Engineer: What surface does the binder cover on this target, an archaeal phage tail assembly protein?

Analyst: A mostly helical face, with hydrophobic side chains bordered by charged and polar ones. The 93-residue minibinder lays its first two helices across it. All structures and changes in binding here are predictions, not measurements.

Engineer: The target sequence is: MEGKKKISLSEITEYELDGRVVKVHPISLEGVIDVSSMLKELETETDMKKQVDIMADAVLLVLQDYNTITKAEIKKFPLKAALIIIQTACGQMNSIGNDSTVIA

The starting binder, our first incumbent, is: SNLTPEEKEKLKQLKKIKRIQKKMHKELDKLKKPLRAAKNLTPEEMKQFEKYASKFVTIVANRVDLLIIIADGGFDKKKIDKVEDNFKETLKN

Structure prediction before any mutation:
Amino acid sequence: MEGKKKISLSEITEYELDGRVVKVHPISLEGVIDVSSMLKELETETDMKKQVDIMADAVLLVLQDYNTITKAEIKKFPLKAALIIIQTACGQMNSIGNDSTVIA
Amino acid sequence: SNLTPEEKEKLKQLKKIKRIQKKMHKELDKLKKPLRAAKNLTPEEMKQFEKYASKFVTIVANRVDLLIIIADGGFDKKKIDKVEDNFKETLKN
């Protein structure tokens, strides 16, 4: 995945998505619990449109307090980017191959 | 013989992912209750709360890792095995 900024701290991470800067702050533990419930719903949903809608709701929960962004704009994110945003907000940056630092 | 060996392997890895997801759901459900019920904690209870919270967050991150593997469209056995190993290690603590 290209165009991503280096993650400097776990508290605030900025991503560049197609010329837009997206600010990701850690969310509260209650927020992580809410996101976990949305991910469970996503994992069992078979309808593509509903999957996109659930994913967009989860990303909106993560981004809405720190970004001027709509659910419609979020639905245009690449799926992998949306998932990385959620993971970042939950306070864990997984290094297993989602390396934003290795993509120029 | 309507499945190639490659298709059989992908199906095997998908079944493994679903099994891991089911186990993750169960463990997260177990952790939700004490995390939501925590009030007026003693220092010892706070230490236990912090362990549960860390475990919950780590398992959620592992859950997202599986979703990313699926989104990549490859069912990379090495990546799936690593996530499963990380999940098992989290449960030991």

What do H25Y, F56I and V64S do? The binder's His25 touches the target's Lys40 and Glu43, Phe56 packs against Val32, Ile33 and Ser36, and Val64 against Leu83 and Gln87.

Analyst: Computed binding goes down sharply, and the mutant cannot be placed reliably. Shrinking two hydrophobic side chains may remove essential packing, but no single mutation can be blamed.

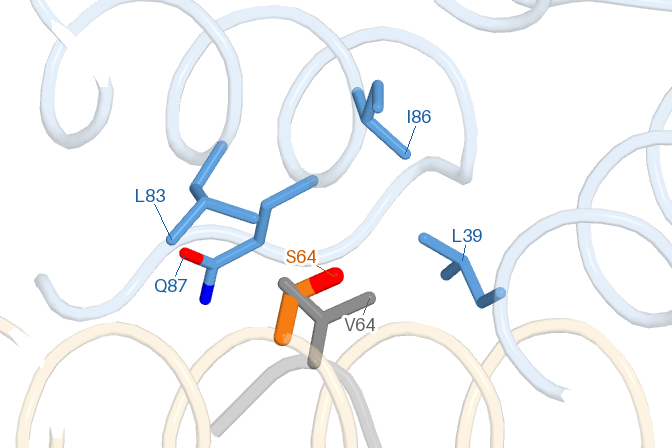
V64S near target Leu83 and Gln87, with the old side chain gray, the new one orange and target residues blue. Here and below, any dashes link polar atoms that lie close in one sampled model; the text counts only contacts that most of the models share.

Engineer: And T42S, I68F and K88L? Only Ile68, on helix 2, has steady contacts, with target Lys80 and Leu83.

Analyst: Computed binding goes down. Phe68 adds target Ile84, while the binder's Ala61 loses its backbone hydrogen bond to Gln87. That loss could matter, as could the mutations away from the interface.

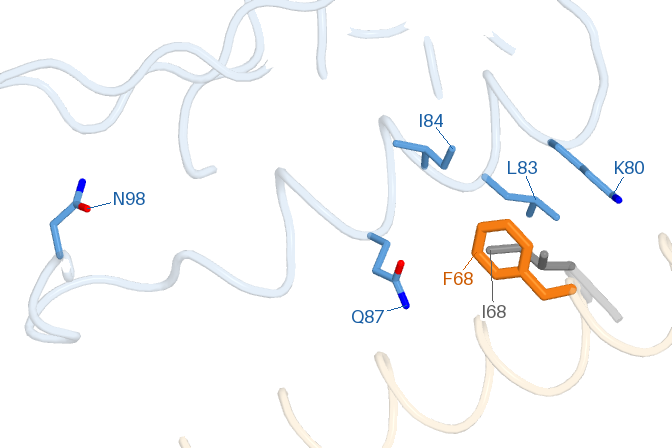
I68F beside target Lys80, Leu83 and Ile84.

Engineer: What about Q21L, F56Y and V60A? Gln21 rests on target Glu43, while Phe56 and Val60 share Val32.

Analyst: The result is a large drop in computed binding. Tyr56 keeps the ring's partners, but Leu21 and Ala60 hardly reach the target, and the binder shifts. Thinner packing around Val32 may contribute.

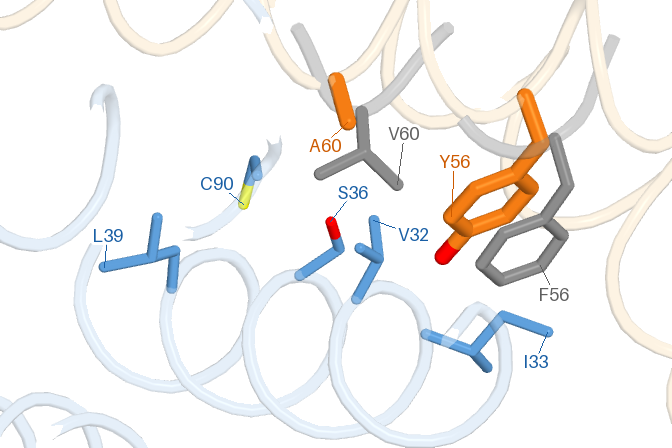
F56Y and V60A near target Val32, Ile33 and Ser36.

Engineer: Take A61L, V64I and I68F, along helix 2. Ala61 touches target Gln87 and Gln92, Val64 meets Leu83 and Gln87, and Ile68 meets Lys80 and Leu83.

Analyst: Computed binding goes up, and this mutant becomes the incumbent. Leu61 packs against target Cys90 and Gly91, Ile64 against Leu39, Ile86 and Gln87, and Phe68 adds Ile84. Larger hydrophobic side chains seem to fill this stretch better. I68F also appeared in a losing mutant, so it cannot simply take the credit.

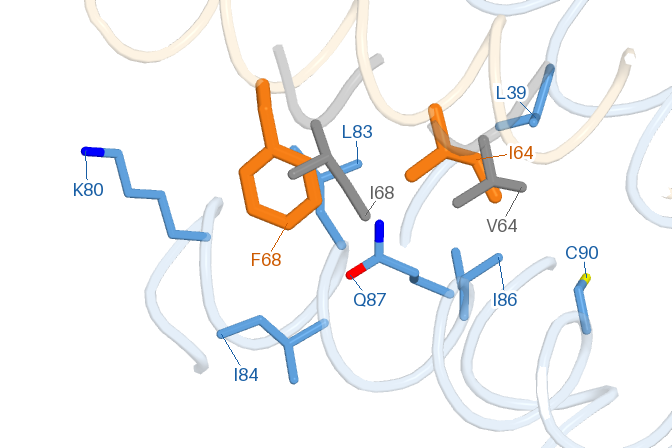
V64I and I68F among target Leu39, Leu83, Ile84 and Ile86.

Engineer: From there, F56V, T58S and D65N? Phe56 covers target Val32, Ile33 and Ser36, Thr58 grazes Asn94, and Asp65 hydrogen-bonds to Gln87.

Analyst: Down goes computed binding, by a lot. Val56 only skims its patch, Ser58 has no stable partner, and Asn65 loses the hydrogen bond. Valine is probably too short to replace the ring, though the polar loss may count too.

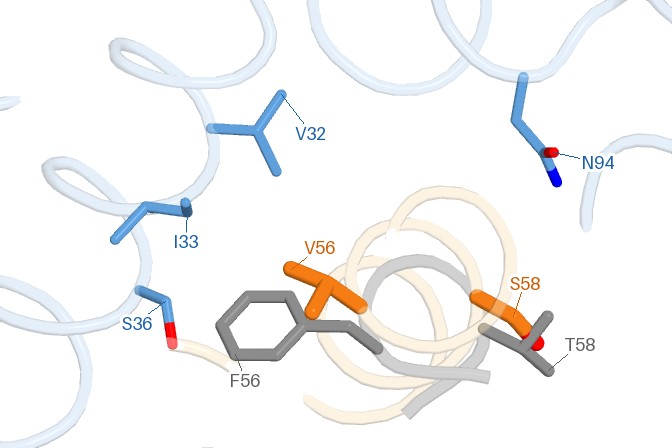
F56V and T58S with target Val32, Ile33 and Asn94.

Engineer: How do L28R, F56M and F68V fare? Leu28 brushes target Ser36, Phe56 covers its usual patch, and Phe68 spans Lys80, Leu83 and Ile84.

Analyst: Computed binding falls steeply. Arg28 hydrogen-bonds to target Ser36, Ser37 and the Ile33 backbone, but Met56 holds only Ile33, and Val68 loses Ile84. The new polar contacts apparently cannot make up for lost packing.

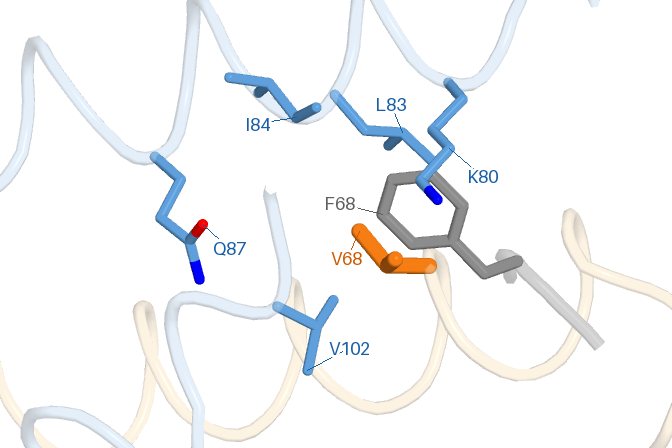
F68V near target Lys80, Leu83 and Ile84.

Engineer: And K32I, E50M and F56S? The binder's Lys32 and Phe56 both lean on target Ile33, while Glu50 has no steady partner.

Analyst: This takes computed binding far down, with no trustworthy pose. A small polar serine would plausibly leave the hydrophobic patch uncovered.

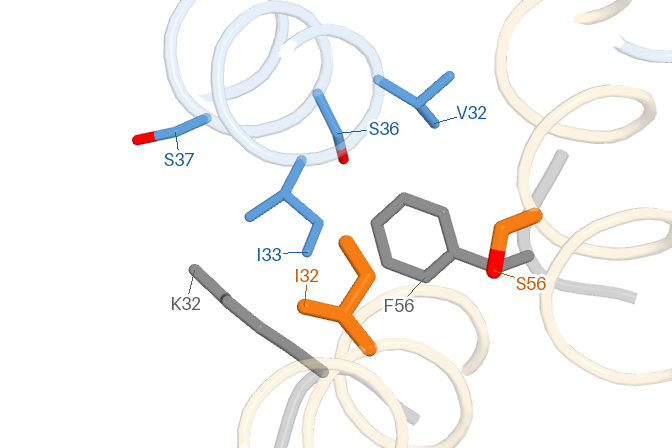
F56S and K32I around target Val32 and Ile33.

Engineer: What of R36Y, E50D and F68T? Arg36 packs on target Ile33 and forms salt bridges with Glu30 and Asp34. Glu50 is free, and Phe68 spans Lys80, Leu83 and Ile84.

Analyst: Computed binding is about level, so the incumbent stays. Tyr36 keeps only Ile33, Asp50 stays free, and Thr68 makes little contact. Neither those salt bridges nor the ring at 68 looks essential.

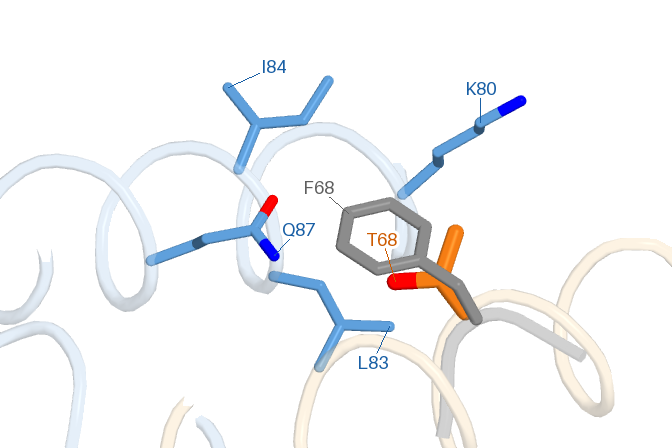
F68T beside target Lys80 and Leu83.

Engineer: Consider K32E, L61F and I64T. Lys32 touches target Ile33, Leu61 sits on Cys90 and Gly91, and Ile64 on Leu39, Ile86 and Gln87.

Analyst: Computed binding goes down heavily. Glu32 keeps Ile33, and Phe61 trades Cys90 for Gln87. Thr64 hydrogen-bonds to Gln87 but loses Leu39 and Ile86, probably a poor exchange in a hydrophobic site.

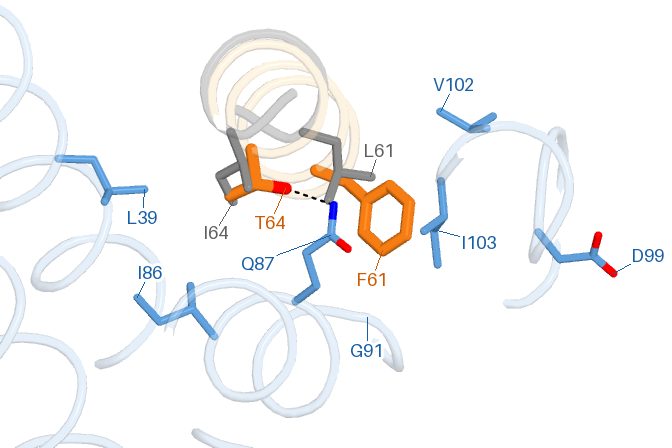
I64T and L61F near target Ile86, Gln87 and Gly91.

Engineer: Then Q21R, F56W and V60Q? Gln21 touches target Glu43, and Phe56 and Val60 pack against Val32.

Analyst: A large fall in computed binding follows, and the placement is uncertain. Tryptophan may be too bulky here, or glutamine too polar, but there are no dependable contacts to confirm either.

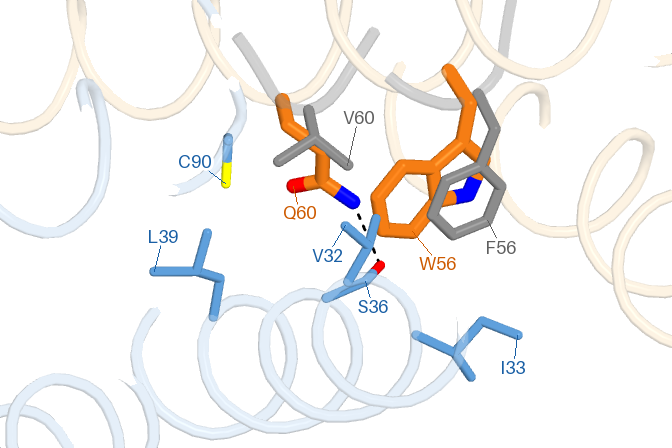
F56W and V60Q by target Val32, Ile33 and Ser36.

Engineer: What happens with R63K, F68Y and A71S? Arg63 hydrogen-bonds to target Ser36, packs on Leu39 and forms a salt bridge with Glu43. Phe68 covers Lys80, Leu83 and Ile84, and Ala71 touches Leu79 and Lys80.

Analyst: Computed binding hardly moves, and the incumbent stands. Lys63 keeps Leu39 and the salt bridge, while Tyr68 and Ser71 both release Lys80. The lost hydrogen bonds to Ser36 seem dispensable.

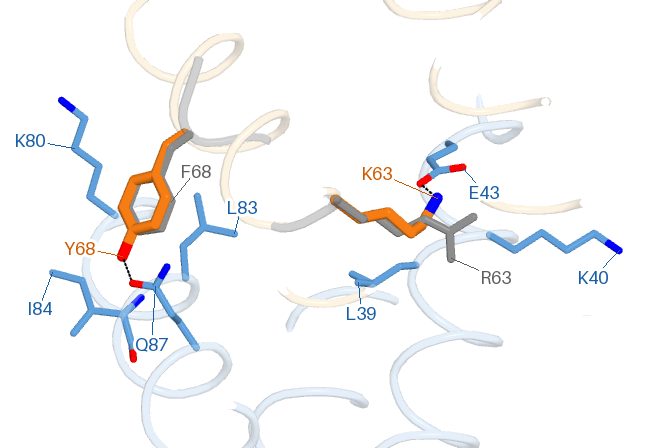
F68Y and R63K with target Leu39, Glu43, Leu83 and Ile84.

Engineer: And A53K, R63A and K78E? Ala53 touches target Leu29, Arg63 engages Ser36, Leu39 and Glu43, and Lys78, on helix 3, has no steady contact.

Analyst: Computed binding goes up, making this the incumbent. Lys53 spans target Leu29 and Met93, presumably using its hydrocarbon stem. Ala63 makes little contact, but the binder's His25 now packs on Leu39 and hydrogen-bonds to Glu43, and its Asp29 pairs with Lys40. Removing arginine may let helix 1 settle closer, although the three mutations share the credit.

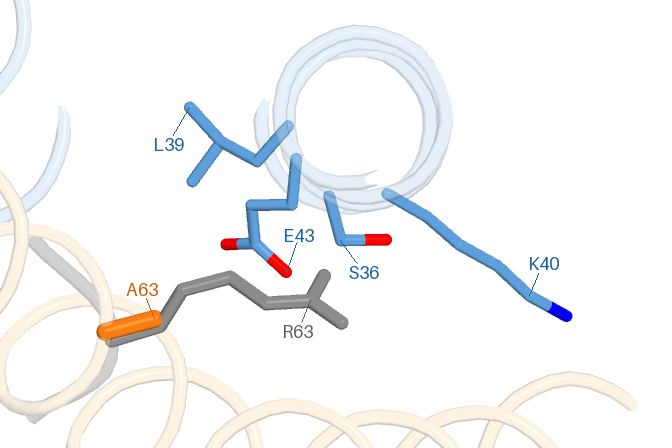
R63A facing target Ser36, Leu39 and Glu43.

Engineer: What do T58Y, A63R and D72E do to that design? Thr58 grazes target Asn94, Ala63 grazes Leu39 and Glu43, and Asp72 forms a salt bridge with Lys80.

Analyst: They send computed binding far down. Arg63 recovers its old contacts, but the binder's His25 loses Leu39, suggesting the two compete. Glu72 also loses the salt bridge and Tyr58 finds no partner, so arginine may not be the main cause.

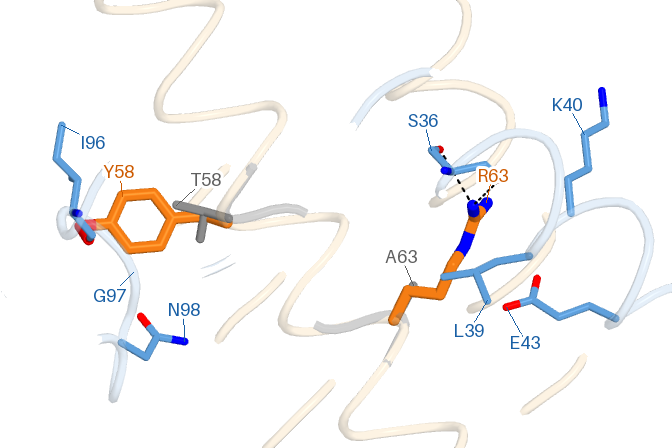
A63R and T58Y with target Ser36, Leu39, Glu43 and Gly97.

Engineer: How about S54Q, V60A and L67Y? Ser54 brushes target Asn94, Val60 packs on Val32, and Leu67 on Leu83.

Analyst: Computed binding goes down. Gln54 hydrogen-bonds to target Asn98, and Tyr67 adds Leu39, Leu42 and Glu43, yet Ala60 nearly lets go of Val32. Both mutants carrying V60A lose ground, hinting that this small contact matters.

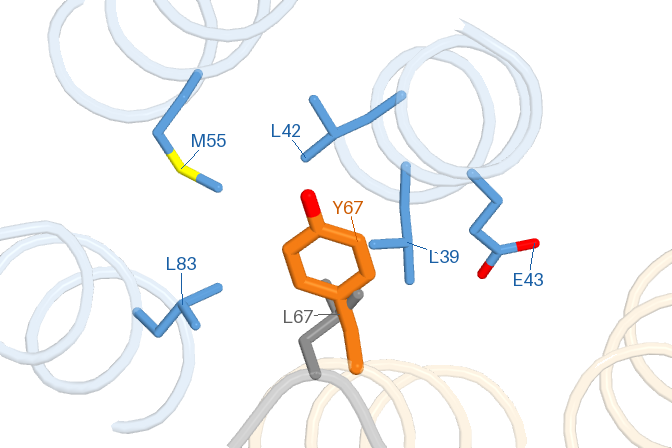
L67Y among target Leu39, Leu42, Glu43 and Leu83.

Engineer: And Q21L, I64H and F68N? Gln21 touches target Glu43, Ile64 meets Ile86 and Gln87, and Phe68 meets Leu83, Ile84 and Gln87.

Analyst: Computed binding drops a long way, and no convincing pose emerges. Since threonine was tolerated at 68, I suspect the polar ring at 64 more than the lost phenylalanine.

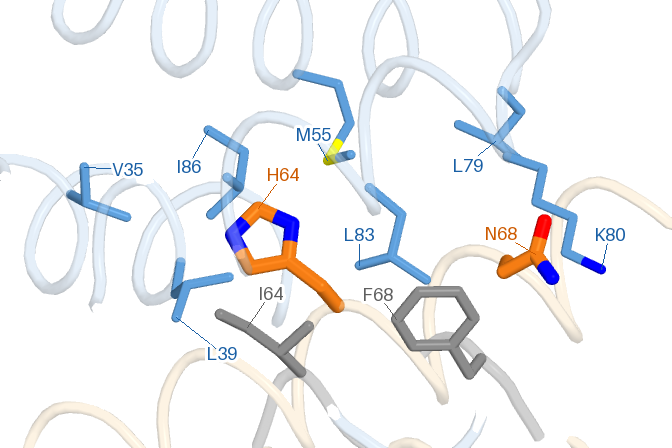
I64H and F68N near target Leu83 and Ile86.

Engineer: On helix 1, what about H25F, K32L and L35W? His25 engages target Leu39, Lys40 and Glu43, Lys32 touches Ile33 and hydrogen-bonds to Ser37, and Leu35 packs on Leu29.

Analyst: There is a steep decline in computed binding. The binder adopts another pose, with Phe25 on target Gln87, Leu32 on Leu83, and Trp35 on Leu79 and Lys80. Making this helix greasier may draw it toward a different patch.

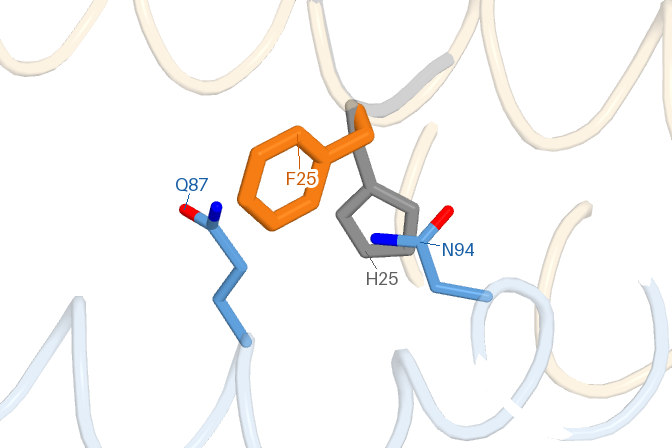
H25F near target Gln87 and Asn94, with the old binder laid onto the new pose.

Engineer: And K32A, R36V and K53R? Lys32 contacts target Ile33 and Ser37, Arg36 contacts Ile33 and Asp34, and Lys53 spans Leu29 and Met93.

Analyst: Computed binding is essentially unchanged, leaving the incumbent in place. Ala32 loses contact and Val36 only grazes Ile33, so both positions look forgiving. Arg53 keeps both partners, as expected of another long stem.

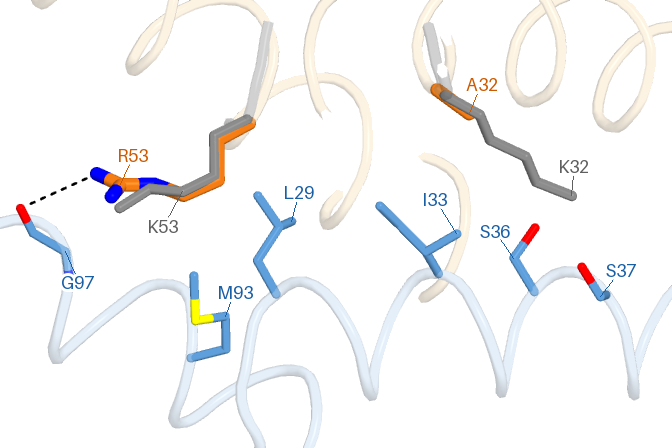
K53R and K32A with target Leu29, Ile33 and Met93.

Engineer: What about F56Y, I64N and L67M? Phe56 covers target Val32, Ile33 and Ser36, Ile64 packs on Ile86 and Gln87, and Leu67 on Leu83.

Analyst: Computed binding goes down. Tyr56 adds a hydrogen bond to target Ser36, and Met67 adds Leu42. Asn64 hydrogen-bonds to the Leu83 backbone but abandons Ile86, while helix 1 loses contacts with Leu39, Ser37 and Asp34. Again, new hydrogen bonds seem not to repay lost packing.

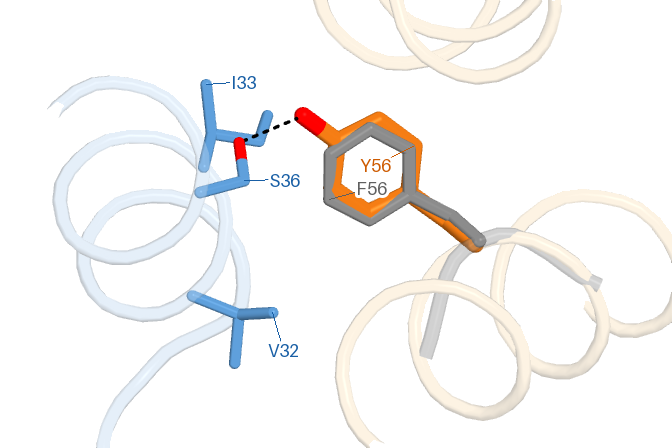
F56Y against target Val32, Ile33 and Ser36.

Engineer: Which design comes out best?

Analyst: The one carrying A53K, A61L, R63A, V64I, I68F and K78E. Its computed binding is far above the start's, and its interface is confidently predicted. Its sequence is: SNLTPEEKEKLKQLKKIKRIQKKMHKELDKLKKPLRAAKNLTPEEMKQFEKYKSKFVTIVLNAIDLLFIIADGGFDKEKIDKVEDNFKETLKN

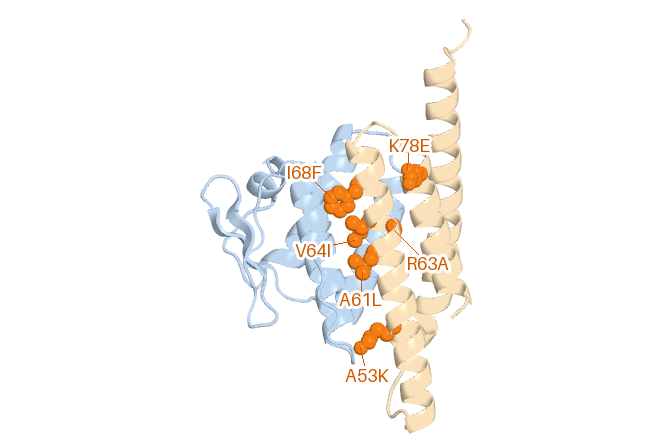
The final complex, with the target pale blue, the binder pale orange and side chains that differ from the start as orange spheres.

Engineer: So what does this target want from a binder?

Analyst: The predictions favor a hydrophobic ridge along helix 2: Phe56 and Val60 over target Val32, Leu61 against Cys90 and Gly91, and Ile64 against Ile86 and Gln87. Every mutant that replaces Phe56, changes Val60 or makes position 64 polar fares worse, though always alongside other mutations.

Around that ridge, they lean toward a long side chain at 53 reaching target Leu29 and Met93, and a small one at 63, leaving room for the binder's His25 to meet Leu39 and Glu43. The binder's Asp29, Asp65 and Asp72 supply polar partners for target Lys40, Gln87 and Lys80. Positions 32, 36 and 68 tolerate some variety. The predictions argue against loading helix 1 with hydrophobic residues, and against trading central packing for extra hydrogen bonds.